A nanobody against bacterial holo-[acyl-carrier-protein] synthase

The target, holo-[acyl-carrier-protein] synthase: MEIGVDCIPISRFKNIEKNKNLLKKIFTEKEMEYCLKRKPSKQHFAVRFAAKEAILKALYPLNIILPLNQIEILNQEKTGQPYVNIKNLPKKLNIKLSLSHAGNMAIAHALIYK

The starting nanobody: QVQLQESGGGLVQAGGSLRLSCAGSGRTEDIAQMAWFRQAPGKEREFVSSIRLVFGTTVYRDSVKGRFTIARDNAANAVYLQMNSLKPEDTAVYYCAALVFFLSGPYWGQGTQVTVSS

The two are predicted to dock like this:
Amino acid sequence: MEIGVDCIPISRFKNIEKNKNLLKKIFTEKEMEYCLKRKPSKQHFAVRFAAKEAILKALYPLNIILPLNQIEILNQEKTGQPYVNIKNLPKKLNIKLSLSHAGNMAIAHALIYK
Amino acid sequence: QVQLQESGGGLVQAGGSLRLSCAGSGRTEDIAQMAWFRQAPGKEREFVSSIRLVFGTTVYRDSVKGRFTIARDNAANAVYLQMNSLKPEDTAVYYCAALVFFLSGPYWGQGTQVTVSS
Repeated sequence: MEIGVDCIPISRFKNIEKNKNLLKKIFTEKEMEYCLKRKPSKQHFAVRFAAKEAILKALYPLNIILPLNQIEILNQEKTGQPYVNIKNLPKKLNIKLSLSHAGNMAIAHALIYK
Repeated sequence: QVQLQESGGGLVQAGGSLRLSCAGSGRTEDIAQMAWFRQAPGKEREFVSSIRLVFGTTVYRDSVKGRFTIARDNAANAVYLQMNSLKPEDTAVYYCAALVFFLSGPYWGQGTQVTVSS
């Protein structure tokens, strides 16, 4: 069982939607579509970035590294529950997320188990 | 395709310092992050440190925090690992890794031996 946490200022994402090249390096098309529909978009991008970082921190002890845009953070349509989609994960792993933001901070917690 | 070449390994006394370098060549414009892993004899390869292009975020294995510093030279697409206060348990082959945007799997260097004697 592996755990990862990340915390990042939302203000780092203040003008992210103006930088399309950066968005494509970090986020998938589905993630960008979700975040850009929401105003302001910055907290939604920030919490997904924190989630990808938390997941990577939990993957490092398993000797797994992935590009940020290959870790897709989506939401269940009915419940809004966050979930993770990763195409090229070399092992079968279960990933649970908890996401939150308050003030200028976004936080994500990832739990990874077999 | 990215090729990685490590350098800077060697023999050092406990408490000493070494600086590892990893130079990337080939299609380096797509590198998303660079990392160091290490493997001691009879042990699995383990994560040491990483640095990302985005925001320059660094991560360290707990056992090296405060002793090791990772830095990237953006102009050279190179990464460095400054290793201070070395301990015998830091003895390992150190591997550089690079992960590119939109591609699976990391690219690995050949490794450089670090030996810390007591």

The site spans helices, a strand and adjoining loops. The binder's CDR2 loop sets V54 and F55 against a largely hydrophobic patch around target F49, and pairs R52 with target E53. Framework residues meet target Y60, N63 and I65, while CDR3 runs from target I65 to Q70. Numbering is sequential along each chain, not by antibody convention. All structures and outcomes are computed, not measured, with each effect judged by comparing predicted interfaces. Each step modifies the working design, the best so far.

With R52F and F55Y, the binder is predicted to grip the target less tightly. F52 packs against target E53, L56 and L68 but cannot keep arginine's salt bridge to E53 or hydrogen bond to Y60. Y55 loses contact with target I8. Either substitution could be responsible, and neither is kept.

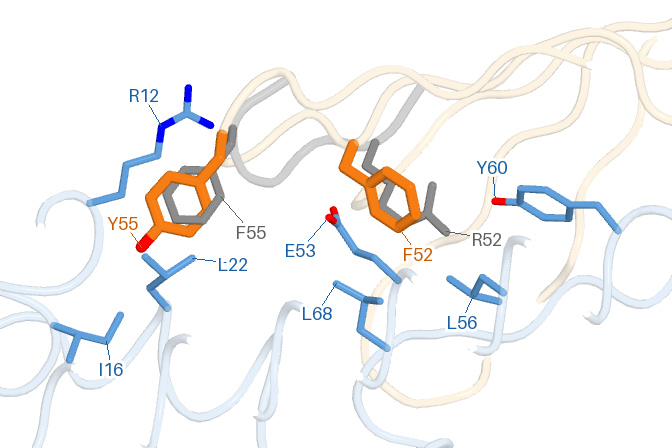
R52F and F55Y near target R12, E53, Y60 and L68, with old side chains gray, new ones orange and target residues blue. The close-ups each come from a single predicted structure, whose polar contacts are dashed; the description keeps to bonds found in a majority of the models.

The F101L variant is expected to bind on par with the working design. Leucine rests against target K25 as phenylalanine does, suggesting that this contact needs no aromatic ring. A tie leaves the working design unchanged.

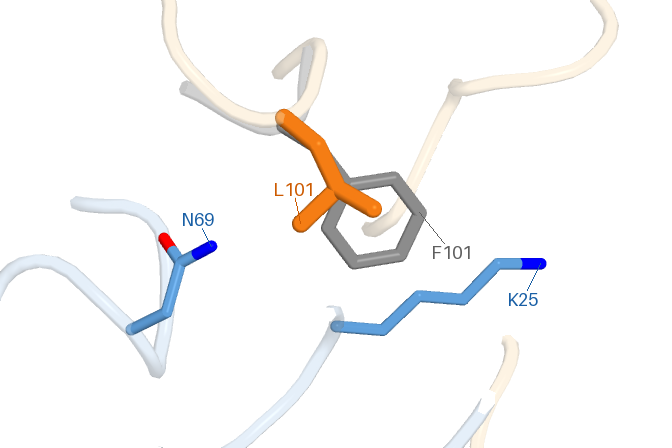
F101L beside target K25 and N69.

L103I gives a binder modelled as neither stronger nor weaker. The backbone hydrogen bond to target Q70 disappears, and isoleucine only grazes P67 and Q70, so that bond appears dispensable here.

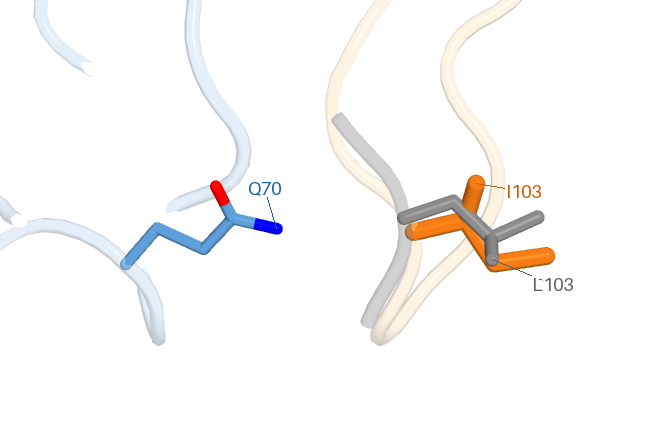
L103I beside target Q70.

Predicted binding strength for F102L with S104T is level with the working design. Position 102 trades packing against target N69 for a glancing contact with Q70, while position 104 gives up its own light touch on Q70. These contacts seem to contribute little.

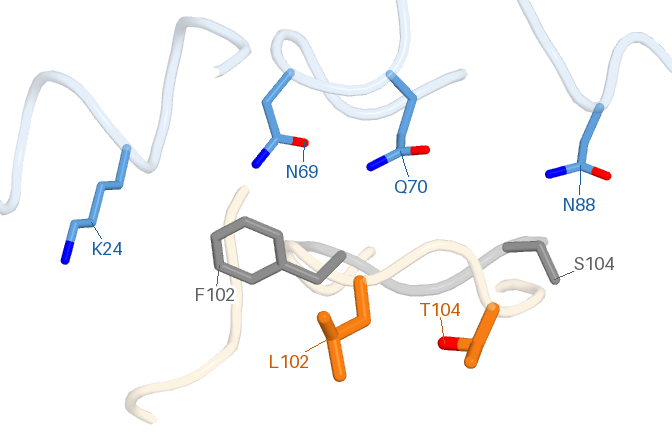
F102L and S104T near target N69, Q70 and N88.

The F102V form is predicted to hold the target just as tightly. Valine loses the contact with target N69 and finds no lasting partner, although binder L103 now reaches target N88. The ring at 102 again looks unnecessary, and the starting sequence remains the working design.

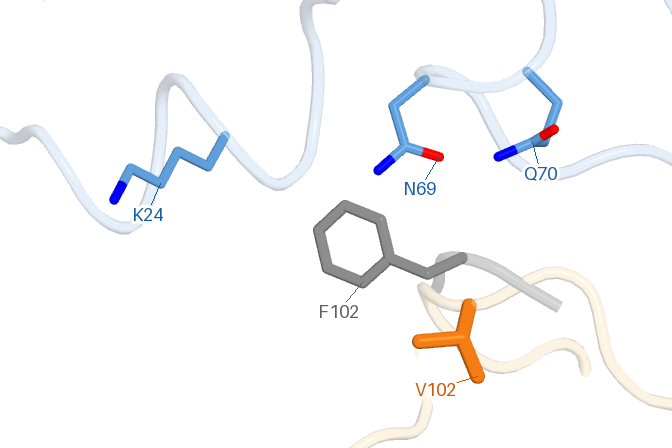
F102V near target K24, N69 and Q70.

The T57R variant is expected to bind more strongly than the working design. Threonine only brushes target E53, whereas arginine forms a salt bridge with target D6 and packs against F49. Its reach and positive charge probably suit this acidic corner well enough to outweigh the like charge of nearby target K57. T57R is carried forward.

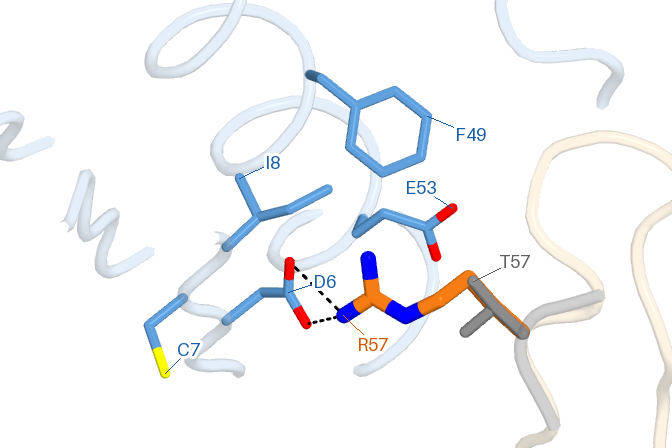
T57R among target D6, F49 and E53.

Built on this new working design, F102E is computed to be neither stronger nor weaker. Phenylalanine skims target N69 and Q70; glutamate makes a backbone hydrogen bond to Q70 as binder L103 loses its own. The bond in effect changes hands, and the substitution is set aside.

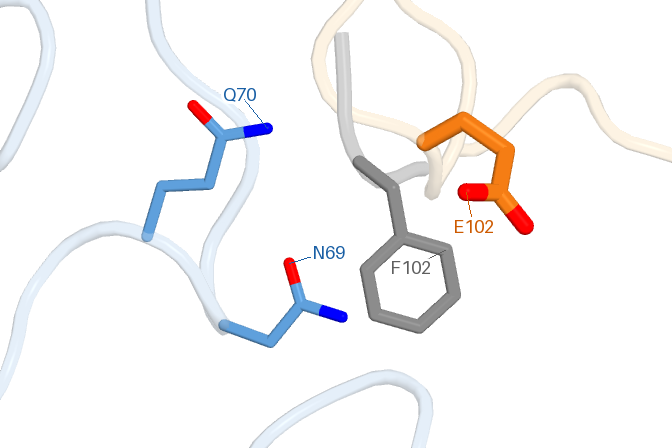
F102E beside target N69 and Q70.

Modelled affinity for L103F matches that of the working design, which retains leucine. The backbone hydrogen bond to target Q70 persists, and the larger ring gains no packing of its own.

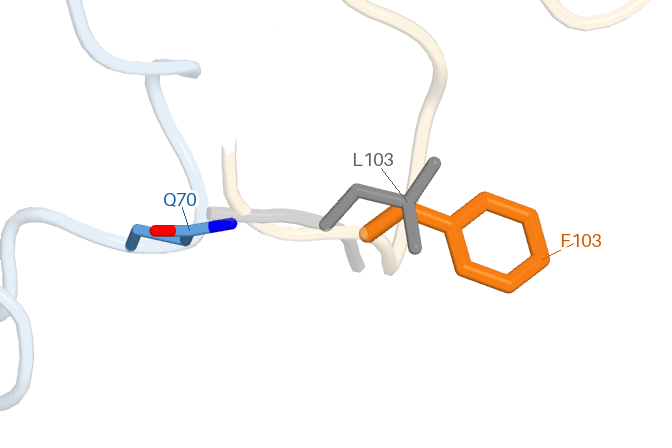
L103F beside target Q70.

The R57A form has a looser predicted grip. Alanine is too short to keep the salt bridge to target D6 or the packing against F49. This supports the inference that arginine's benefit comes from those contacts, rather than from simply removing threonine. R57 stays.

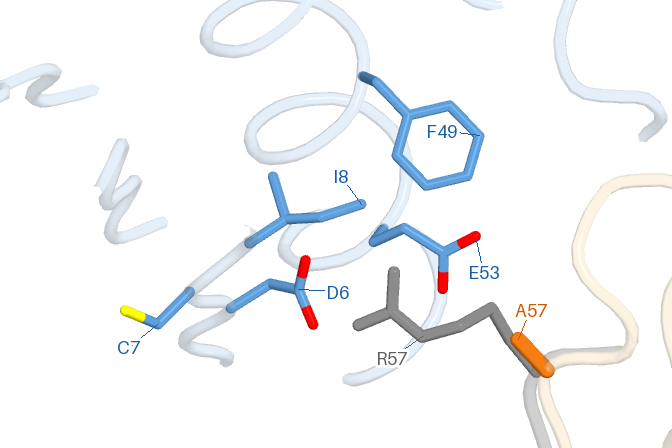
R57A among target D6, F49 and E53.

Combining V59K and F101D is expected to weaken binding. K59 gains salt bridges to target D6 and E53 and stays against Y60, but loses valine's packing with target K57. D101 still touches target K25, while binder L103 loses its bond to target Q70. Lysine may compete with binder R52 and R57 for the same acids, though this step cannot separate the substitutions. Both are dropped.

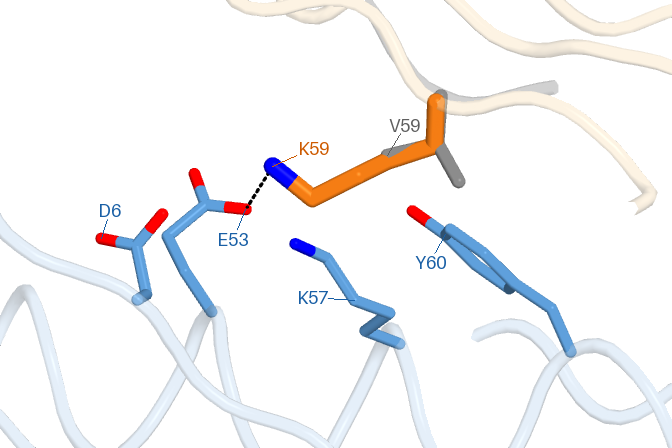
V59K among target D6, E53, K57 and Y60.

Q33Y with S50F yields a far weaker binder in prediction and is discarded. Both original residues hydrogen-bond to target Y60, and aromatic replacements may crowd it. The variant cannot be placed reliably on the target, however, so there are no new contacts to test that explanation.

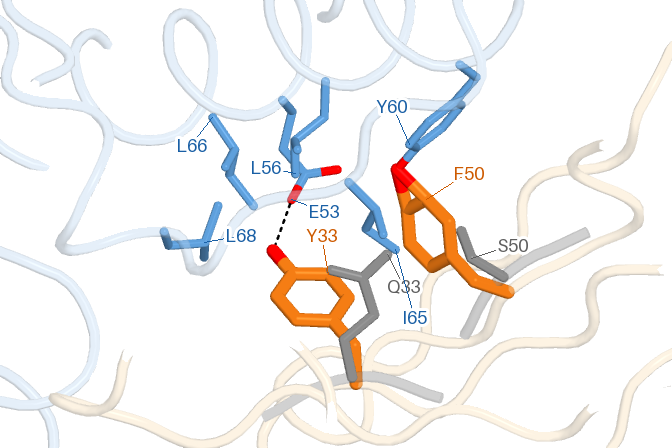
Q33Y and S50F near target Y60, I65 and L66.

Computed binding strength for F102N with L103E is higher than for the working design, and both are adopted. The contacts do not explain the gain: N102, like the phenylalanine before it, only grazes target N69, and E103 keeps the backbone hydrogen bond to Q70. Polar side chains may suit this lightly engaged edge, but neither substitution can be credited alone.

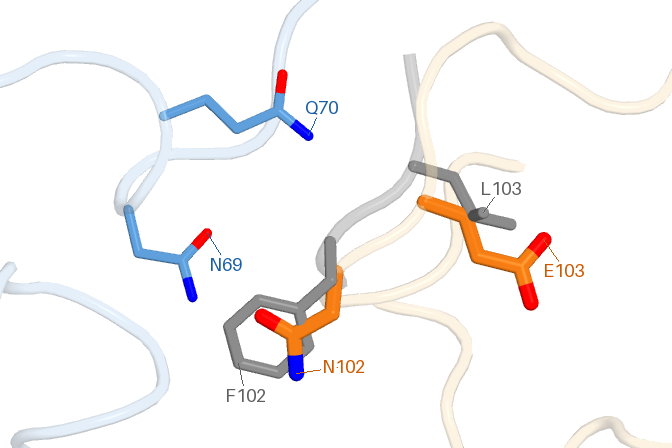
F102N and L103E beside target N69 and Q70.

With R57Y and P106F, the binder is predicted to grip far less tightly. Y57 hydrogen-bonds to target D6 and lies against D6 and E53, giving up the salt bridge and F49 packing. F106 reaches target I65, where proline has no steady contact, while binder F37 parts from target N63. Loss of arginine plausibly contributes, as with R57A, but P106F may share the cost. Neither is kept.

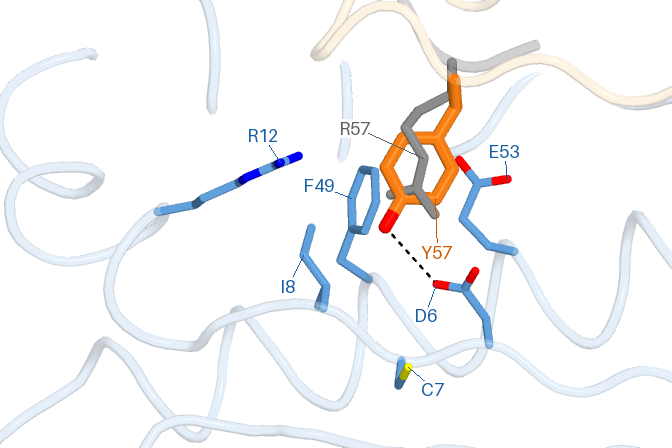
R57Y among target D6, R12, F49 and E53.

The R52S variant is expected to bind more weakly than the working design. Arginine packs against target E53 and L68 and forms a salt bridge with E53; serine scarcely reaches L68. Because bulk and charge are removed together, either loss could account for the result. R52 stays.

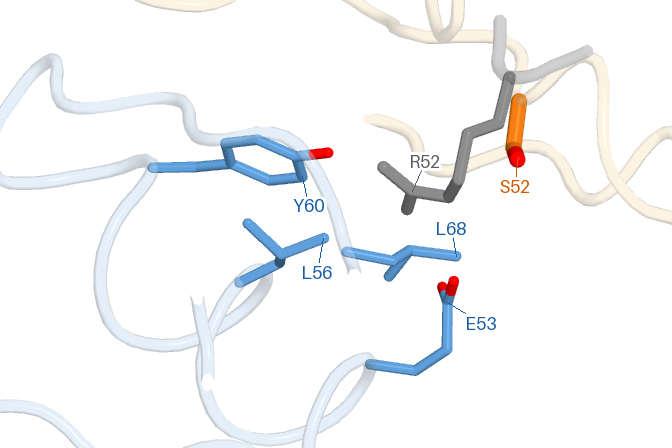
R52S among target E53, L56, Y60 and L68.

F55Y with F101L produces a binder modelled as weaker, and the pair is dropped. L101 keeps the contact with target K25. Y55 stays against target F49 but leaves I8, R12 and F13 for I26, L68 and a hydrogen bond to E53. Since F101L alone is neutral in the starting design, tyrosine is the likelier cause, its hydroxyl perhaps drawing the ring out of a better seat.

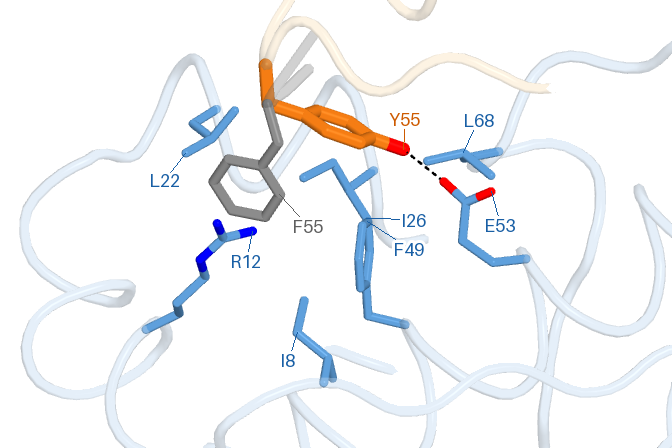
F55Y among target I8, R12, I26, F49, E53 and L68.

Predicted affinity for L99A exceeds that of the working design. Alanine retains leucine's contacts with target I65, L66 and P67. Meanwhile binder A32 meets target P67, and binder Q33 gains packing and a hydrogen bond with target Y60, although binder F47 loses contact with target N63 and I65. The smaller side chain may let CDR1 settle closer. L99A is carried forward.

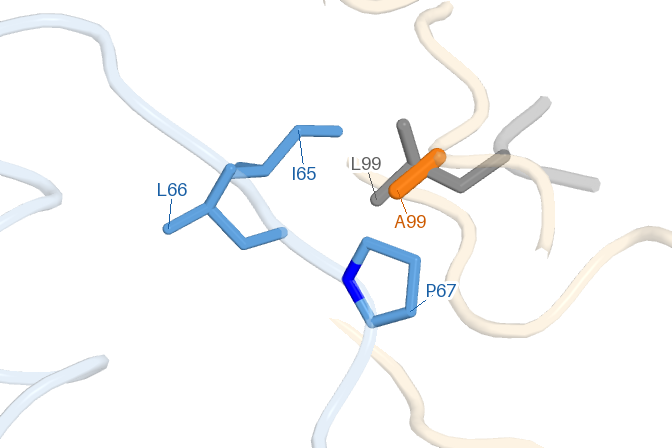
L99A against target I65, L66 and P67.

The form bearing Q33N and R52L is predicted to grip just as tightly, and is not adopted. N33 keeps its contact with target I65 and its bond to the L66 backbone, but both positions lose their hydrogen bonds to target Y60. L52 forgoes the salt bridge and packs against target F49, E53 and L68. Set beside R52S, this suggests that filling the space at 52 may matter more than charge, though Q33N could be compensating.

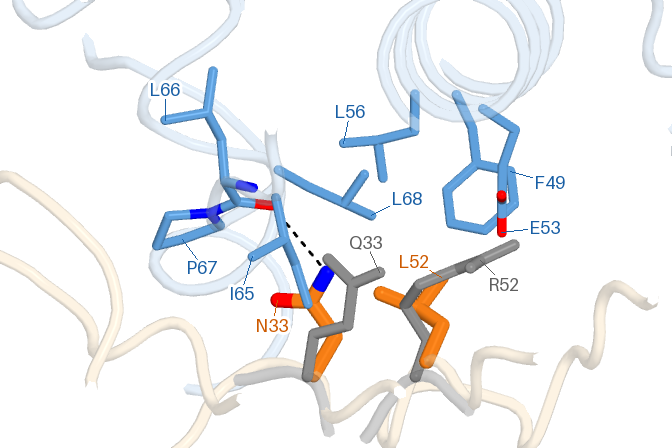
Q33N and R52L near target F49, E53, I65, L66 and L68.

The best design carries T57R, L99A, F102N and L103E. Its interface is modelled with confidence, and its predicted binding is far better than that of the starting nanobody.

Its sequence: QVQLQESGGGLVQAGGSLRLSCAGSGRTEDIAQMAWFRQAPGKEREFVSSIRLVFGRTVYRDSVKGRFTIARDNAANAVYLQMNSLKPEDTAVYYCAAAVFNESGPYWGQGTQVTVSS

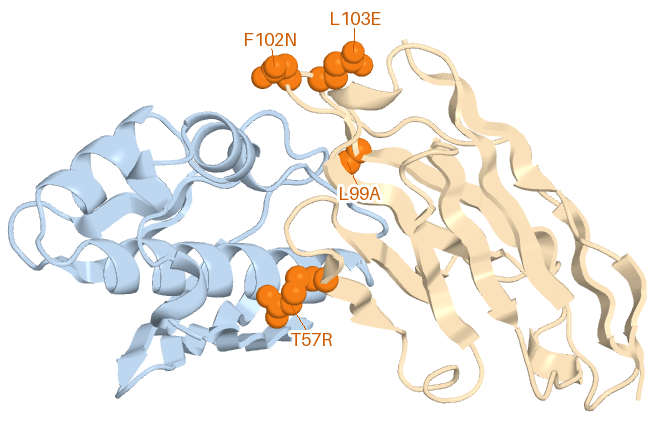
The whole complex, with the target pale blue, the binder pale orange and the side chains changed by T57R, L99A, F102N and L103E as orange spheres.

For this target, the predictions favor a binder anchored through CDR2. They prefer arginine at 57 to reach target D6 and F49, phenylalanine at 55 against target I8, R12, F13 and F49, and a substantial side chain at 52 beside target E53, either arginine or possibly leucine. Around target Y60 and the I65 to P67 loop, they favor modest polar residues at binder positions 33 and 50 and alanine over leucine at 99, with framework F37 and F47 supplying further packing. Binder positions 102 and 103 tolerate variety and do best with asparagine and glutamate together.

The predictions argue against very short side chains at binder positions 52 and 57. With less certainty, because the evidence comes from paired substitutions, they also disfavor tyrosine at 55, aromatic residues at 33 and 50 together, R57Y with P106F, and V59K with F101D. An added hydrogen bond or salt bridge does not by itself ensure better predicted binding, particularly when existing packing is lost.